# Fitting a nanobody to an acidic face of a nuclease

The site on this nuclease posed a problem of mixed chemistry: a helix rich in acidic residues, flanked by hydrophobic side chains and a proline-rich loop. Nonpolar surface generally favors burial, whereas a carboxylate gives up its water at a cost that hydrogen bonds or a nearby positive charge must repay. A binder had to reconcile the two.

Target sequence: MSTELESLAERLLHDRVSAAGGLCPKLAPVDAGIPDRLVIWEGRVYLVELKRPGGRVRPIQVAWHNRARQAGVEVVLLSGTVEVATWLDDLGVPPLPPRRRGGGRVRRLCD

Starting nanobody (VHH, 113 residues): QVQLVESGGGLVQPGRSLRLSCAASGYTISSRTSAWYRQAPGKQRELVASIQGNGDIYYADSVKGRFTISRDNGKNTVYLQMNSLKPEDTAVYYCNVGFLGYWGQGTQVTVSS

This is the structural model for those sequences.
Amino acid sequence: MSTELESLAERLLHDRVSAAGGLCPKLAPVDAGIPDRLVIWEGRVYLVELKRPGGRVRPIQVAWHNRARQAGVEVVLLSGTVEVATWLDDLGVPPLPPRRRGGGRVRRLCD
Amino acid sequence: QVQLVESGGGLVQPGRSLRLSCAASGYTISSRTSAWYRQAPGKQRELVASIQGNGDIYYADSVKGRFTISRDNGKNTVYLQMNSLKPEDTAVYYCNVGFLGYWGQGTQVTVSS
Repeated sequence: MSTELESLAERLLHDRVSAAGGLCPKLAPVDAGIPDRLVIWEGRVYLVELKRPGGRVRPIQVAWHNRARQAGVEVVLLSGTVEVATWLDDLGVPPLPPRRRGGGRVRRLCD
Repeated sequence: QVQLVESGGGLVQPGRSLRLSCAASGYTISSRTSAWYRQAPGKQRELVASIQGNGDIYYADSVKGRFTISRDNGKNTVYLQMNSLKPEDTAVYYCNVGFLGYWGQGTQVTVSS
């Protein structure tokens, strides 16, 4: 519901993929260890786990991620806005356009 | 082959300035994200500043107002201007591009009287 309670990295991931015409839905936590989000981009599907810098992946998440990889799906672990931004750069997802409002001020996403 | 060369570190007194450069080859920084990290002895590497492809900039709270990240796309180089340096800024500074972790070898910054 409220996006201010979620990490800036998760918002960047969703907004950038969505603006480019991809899909980035949040996954419901119906299985223990399921990743936070899907990314659907140019015919490929990625499972994305987001964590704070220095956070660790719990053993149940590791087990789930390994099973997903063995089934042929890429699972990506991203920690912070720089990893999200660089991963999306590498995928070829365009950066968000600069935002201009009422006098040309550029809004920073990661402040 | 991607190469990053950091330069501009050194030993300076508190209150002085340094300008770090990171020249990239084999990787185009235009429209992509570049970042500066630092690692002090016994501490985890921490993000200092980043600049995204659209020009959006982030600074760690500890450096806001003192450090400025910029890039020159024509020279394929990202910069970190460090003003009003403090002993707490002492660290090895690393340039980073790309998710797969292209990193330079680092440049030492030491702020000491």

Every structure here was computed and every verdict on binding was drawn from those structures, with nothing measured in a laboratory. Residues are numbered sequentially along each chain, not by an antibody scheme. Each trial altered the binder and was compared with the incumbent, the best design up to that point.

## Trial 1: Y27F and Y59I

Binder Tyr27, in CDR1, grazed target Asp90, while Tyr59, in CDR2, had no lasting contact. With both replaced, the design was predicted to bind worse. Neither new side chain held on to the target, although binder Arg32 gained a salt bridge to target Asp90. These contacts did not explain the loss, and the starting design remained the incumbent.

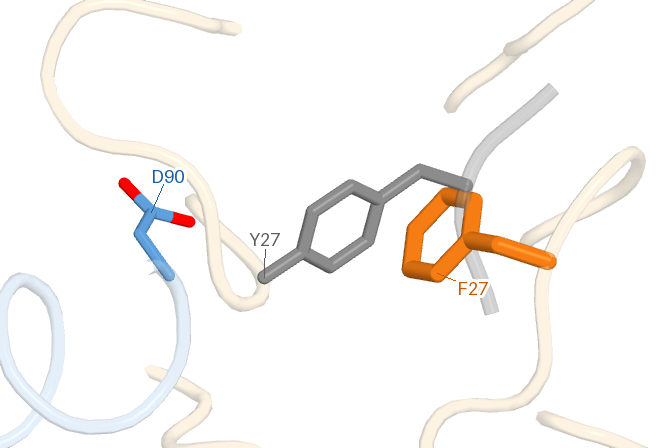
Y27F near target Asp90, with the old side chain in gray, the new one in orange and target residues in blue. Here and below, any dashes link polar atoms that lie close in one sampled model; the text counts only contacts that most of the models share.

## Trial 2: G53Y and G98E

Two binder glycines were replaced: Gly53 in CDR2, which brushed target Pro95, and Gly98 in CDR3, which brushed target Thr86 and Asp90. The variant was far less likely to bind, by the model, and could not be placed with confidence. A ring may have crowded the target's loop, or glutamate may have been repelled by its acidic helix. The pairing left the cause open.

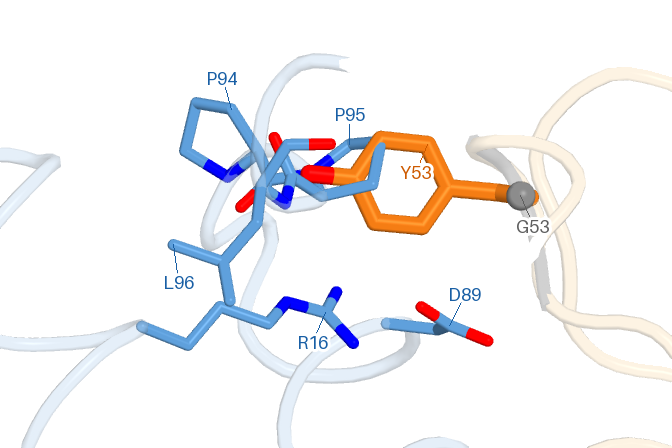
G53Y laid onto the earlier pose, near target Pro94, Pro95 and Leu96.

## Trial 3: L100I

Binder Leu100, in CDR3, only skimmed target Asp90. Its isomer was expected to give a weaker binder. Ile100 made the same faint contact, but the pose shifted. Branching closer to the backbone may have disturbed the loop, though the contacts offered no explanation.

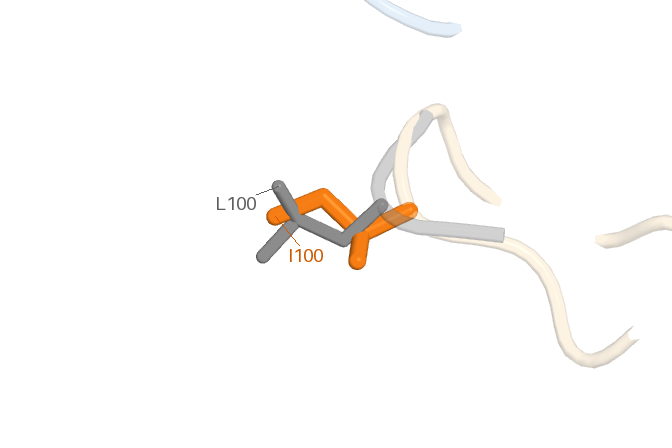
L100I, with no target residue close enough to be drawn.

## Trial 4: G98T

Binder Gly98, lightly touching target Thr86 and Asp90, was now changed alone. Predicted binding was far worse, and no reliable pose emerged. Threonine branches at its first side-chain carbon, and that bulk probably did not fit so near the target helix.

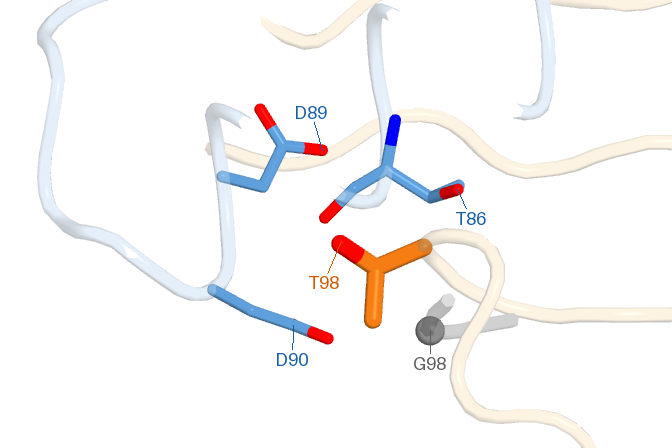
G98T laid onto the earlier pose, beside target Thr86, Asp89 and Asp90.

## Trial 5: Y58L

Binder Tyr58, in CDR2, had no stable contact with the target. The leucine variant was predicted to bind better and became the incumbent. Leu58 just reached target Thr81, too little to explain the gain. A smaller side chain may have let this edge of the binder settle more comfortably.

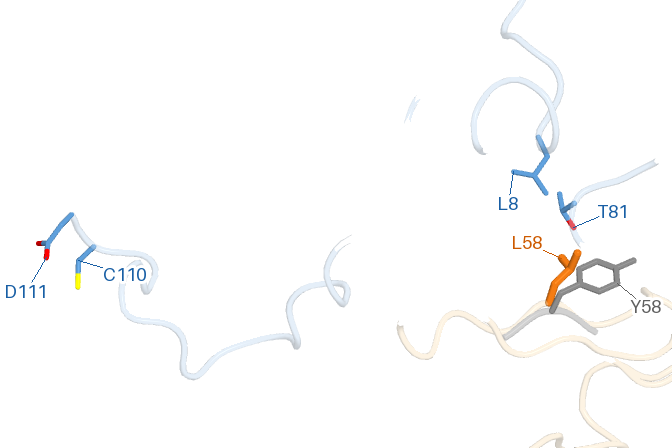
Y58L with target Leu8, Thr81, Cys110 and Asp111.

## Trial 6: L100Y

In the new incumbent, binder Leu100 made no persistent contact. Tyrosine left predicted binding about the same, and the change was not kept. Tyr100 nevertheless hydrogen-bonded to target Glu74 and Trp87, lay against Trp87 and Asp90, and formed a backbone hydrogen bond to Asp90. Meanwhile binder Ala35 lost its contact with target Val82. That loss, or the cost of stripping water from polar groups, may have offset the new bonds.

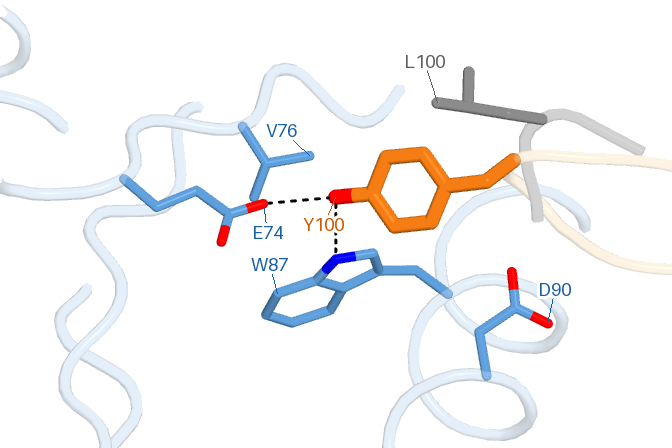
L100Y with target Glu74, Trp87 and Asp90, the old binder laid onto the new pose.

## Trial 7: A35R

Binder Ala35, in CDR1, rested against target Val82. With arginine there, the design was expected to be a far weaker binder, and it had no trustworthy pose. A long, charged side chain probably could not occupy the nonpolar space that had held a methyl group, even with acidic residues nearby.

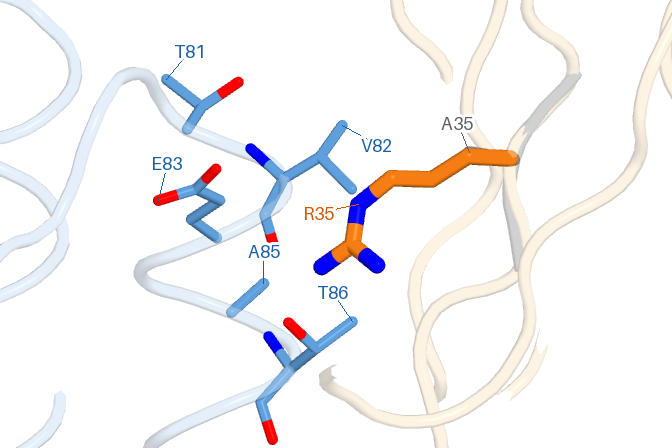
A35R laid onto the earlier pose, near target Val82, Glu83 and Thr86.

## Trial 8: F99Y and L100Y

Binder Phe99, in CDR3, nestled among target Val76, Leu78, Glu83, Thr86 and Trp87, with a backbone hydrogen bond to Asp90. Leu100 had no regular partner. The double tyrosine variant was about as likely to bind as the incumbent, by the model, and was set aside.

Tyr99 preserved the ring's contacts and added a hydrogen bond to the backbone of target Leu77, while Tyr100 behaved as in trial 6. Binder Ser50 gained contact with target Val82 as Ala35 lost it. Since L100Y alone had also been neutral, the hydroxyl at position 99 seemed tolerated but unrewarded.

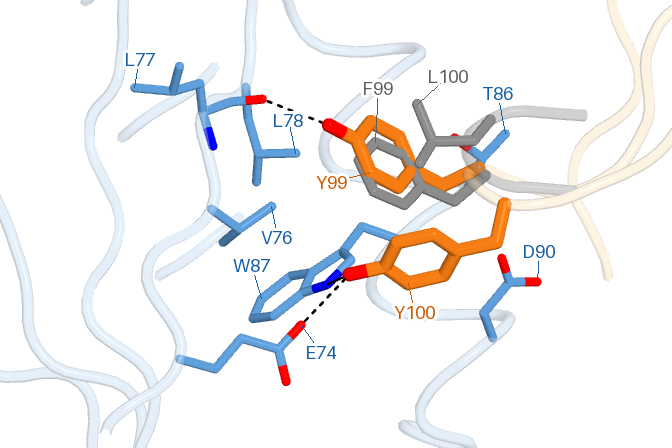
F99Y and L100Y with target Glu74, Val76, Leu77, Leu78, Trp87 and Asp90.

## Trial 9: Q52R

Binder Gln52, in CDR2, lay against target Leu12 and Ala85. The arginine variant was predicted to bind worse. In a different pose, Arg52 contacted and hydrogen-bonded to target Thr86 and formed a salt bridge with Asp89. The attractive charge pair apparently did not make up for leaving the original fit.

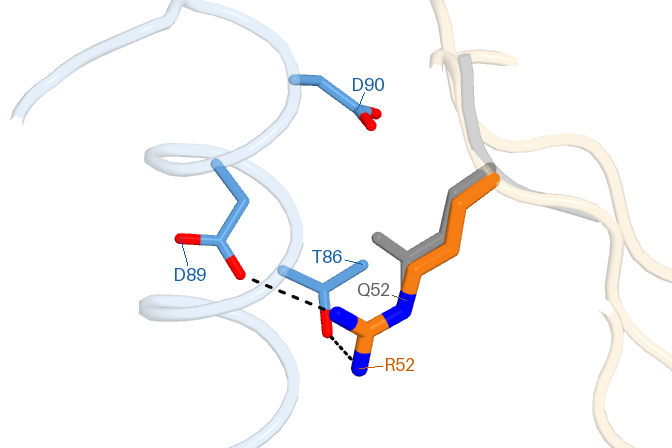
Q52R with target Thr86, Asp89 and Asp90, the old binder laid onto the new pose.

## Trial 10: N96S

Binder Asn96, in CDR3, made glancing contact with target Val82. Shortening it to serine left expected binding essentially unchanged, so the incumbent stayed. Ser96 had no consistent contact, which suggested that the asparagine's touch had contributed little.

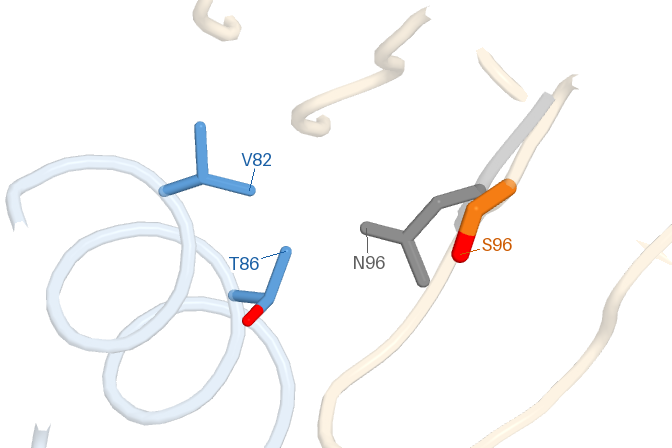
N96S near target Val82 and Thr86.

## Trial 11: D56S and F99V

Binder Asp56, in CDR2, formed a salt bridge with target Arg99, and binder Phe99 filled the pocket around target Val76, Leu78 and Trp87. Replacing both made binding far less likely, by the model, which found no convincing arrangement. Serine lacked the charge and valine probably underfilled the pocket. Either could have been responsible.

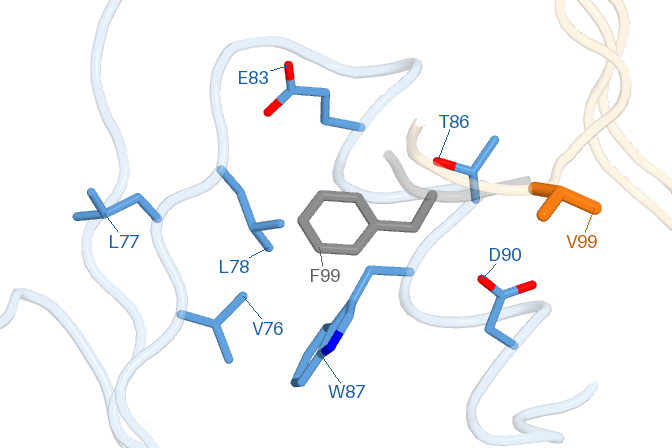
F99V laid onto the earlier pose, among target Val76, Leu78, Thr86 and Trp87.

## Trial 12: N96Y and F99R

These changes replaced binder Asn96, at the fringe of target Val82, and Phe99, in its pocket beside target Trp87. The result was expected to be a much weaker binder, and its placement was uncertain. Arginine was probably a poor match for a largely nonpolar pocket, but the added bulk of Tyr96 could also have interfered.

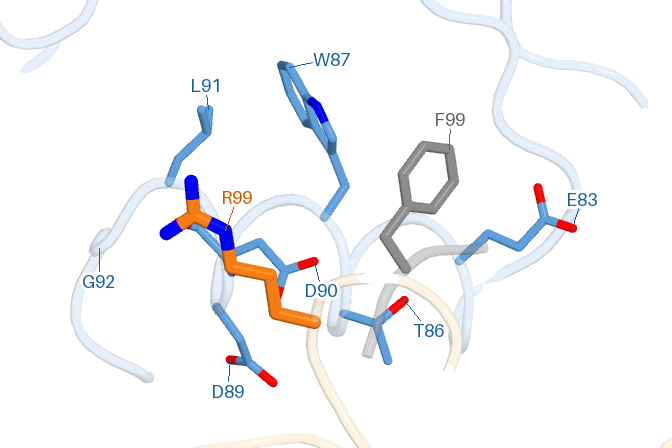
F99R laid onto the earlier pose, near target Thr86, Trp87, Asp89 and Asp90.

## Trial 13: T33W and F99W

Binder Thr33, in CDR1, sat against target Ala85 and Thr86 and hydrogen-bonded to Asp89 through both backbone and side chain. Phe99 occupied the pocket on the other side of target Thr86. With tryptophan at both positions, the design was predicted to bind far worse and lacked a dependable pose. Either large ring may have overfilled its space, and the hydroxyl of Thr33 was gone as well.

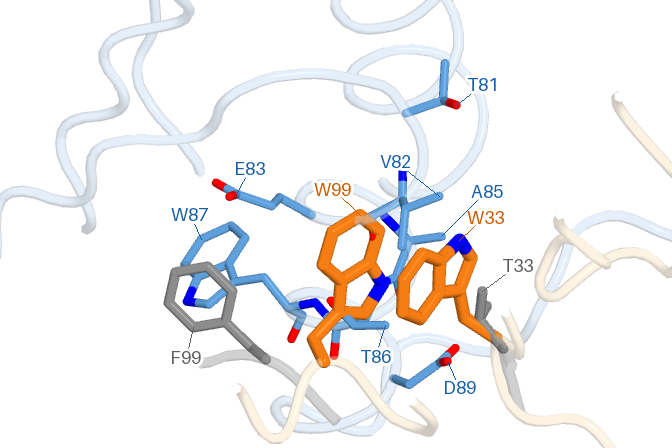
T33W and F99W laid onto the earlier pose, near target Ala85, Thr86, Trp87 and Asp89.

## Trial 14: N54L and G98N

Binder Asn54, in CDR2, touched target Leu96 and hydrogen-bonded to the backbones of Leu96 and Pro97. Gly98 lay lightly on target Thr86 and Asp90. By the model, the variant was much less likely to bind. It adopted another pose, with Leu54 grazing target Asp89 and Asp90, and Asn98 hydrogen-bonding to target Glu74. Leucine could not replace the amide's bonds to the loop, and asparagine may have been too large at position 98, but the two effects were not separated.

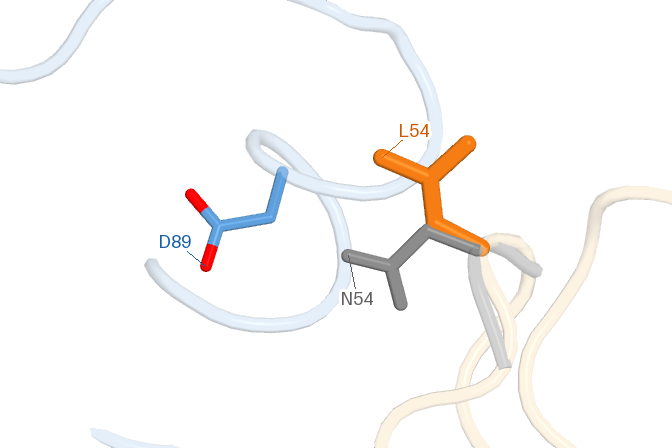
N54L near target Asp89, the old binder laid onto the new pose.

## Trial 15: G98S and L100Y

Binder Gly98 had only its faint contacts with target Thr86 and Asp90, and Leu100 had none that lasted. The pair of changes was expected to give a stronger binder, and this design became the incumbent.

Ser98 hydrogen-bonded to target Asp90, and Tyr100 again engaged target Glu74, Trp87 and Asp90. Binder Arg32 gained a salt bridge to Asp90 and a hydrogen bond to the backbone of target Asp89. Because L100Y alone had been neutral, the gain pointed to Ser98, either by itself or together with Tyr100. Serine was plausibly small enough to offer a hydroxyl without the crowding suspected for threonine.

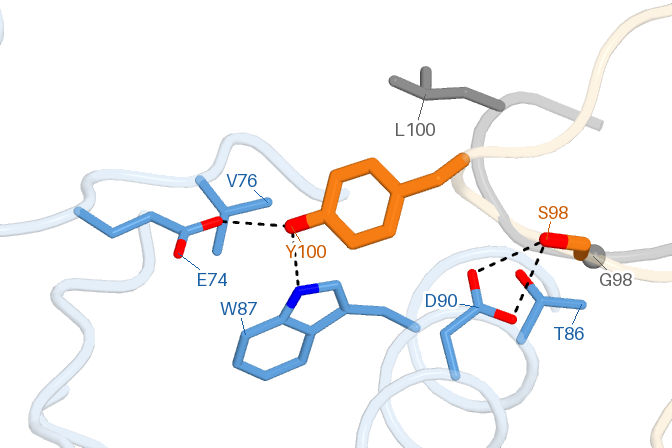
G98S and L100Y with target Glu74, Thr86, Trp87 and Asp90.

## Trial 16: Q52K

Binder Gln52 now rested on target Ala85. Lysine in its place was predicted to bind far worse, and the incumbent stood. The pose changed, leaving Lys52 against target Thr86. Together with Q52R, this suggested that a long, positive side chain here displaced the binder from its preferred position.

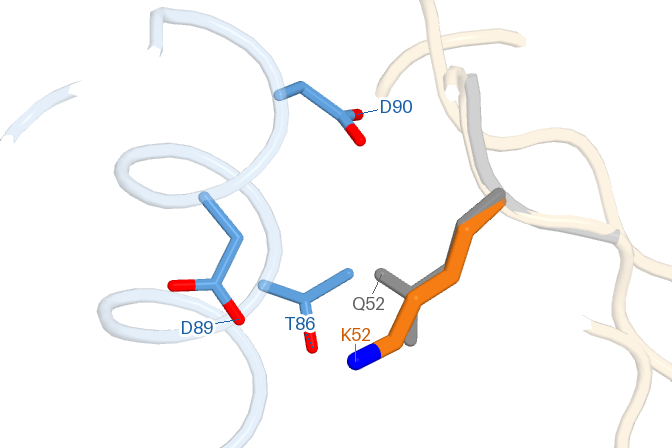
Q52K with target Thr86, Asp89 and Asp90, the old binder laid onto the new pose.

## The final design

The best design came from trial 15 and carried Y58L, G98S and L100Y. It was predicted to bind far better than the start, with moderate confidence in the modelled interface.

Final sequence: QVQLVESGGGLVQPGRSLRLSCAASGYTISSRTSAWYRQAPGKQRELVASIQGNGDILYADSVKGRFTISRDNGKNTVYLQMNSLKPEDTAVYYCNVSFYGYWGQGTQVTVSS

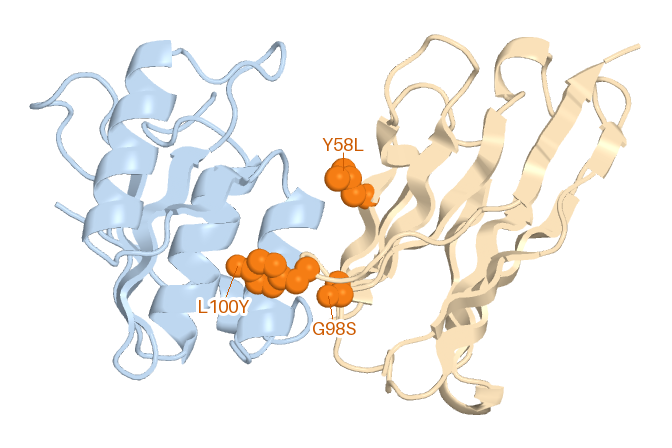
The whole final complex, with the target in pale blue, the binder in pale orange and the side chains that differ from the start as orange spheres.

## What the target wants from a binder

The predictions favored a single aromatic ring at binder position 99, seated among target Val76, Leu78 and Trp87. Phenylalanine and tyrosine both fitted, whereas valine, arginine and tryptophan appeared only in double changes with far worse predicted binding. Around that ring, the model favored partners for the target's carboxylates: binder Thr33 for Asp89, Arg32 and Ser98 for Asp90, and Tyr100 for Glu74.

At the margins, binder Leu47 covered target Val82, neutral Gln52 met target Ala85, the amide of Asn54 held the target loop's backbone, and Asp56 lay against target Arg99. Leucine was preferred to tyrosine at binder position 58, for no clear structural reason.

The predictions argued against side chains larger than serine at binder position 98, isoleucine at 100, arginine at 35, and arginine or lysine at 52. Even on this acidic face, added positive charge was not enough, and new polar contacts were favored only where they appeared to preserve the existing fit.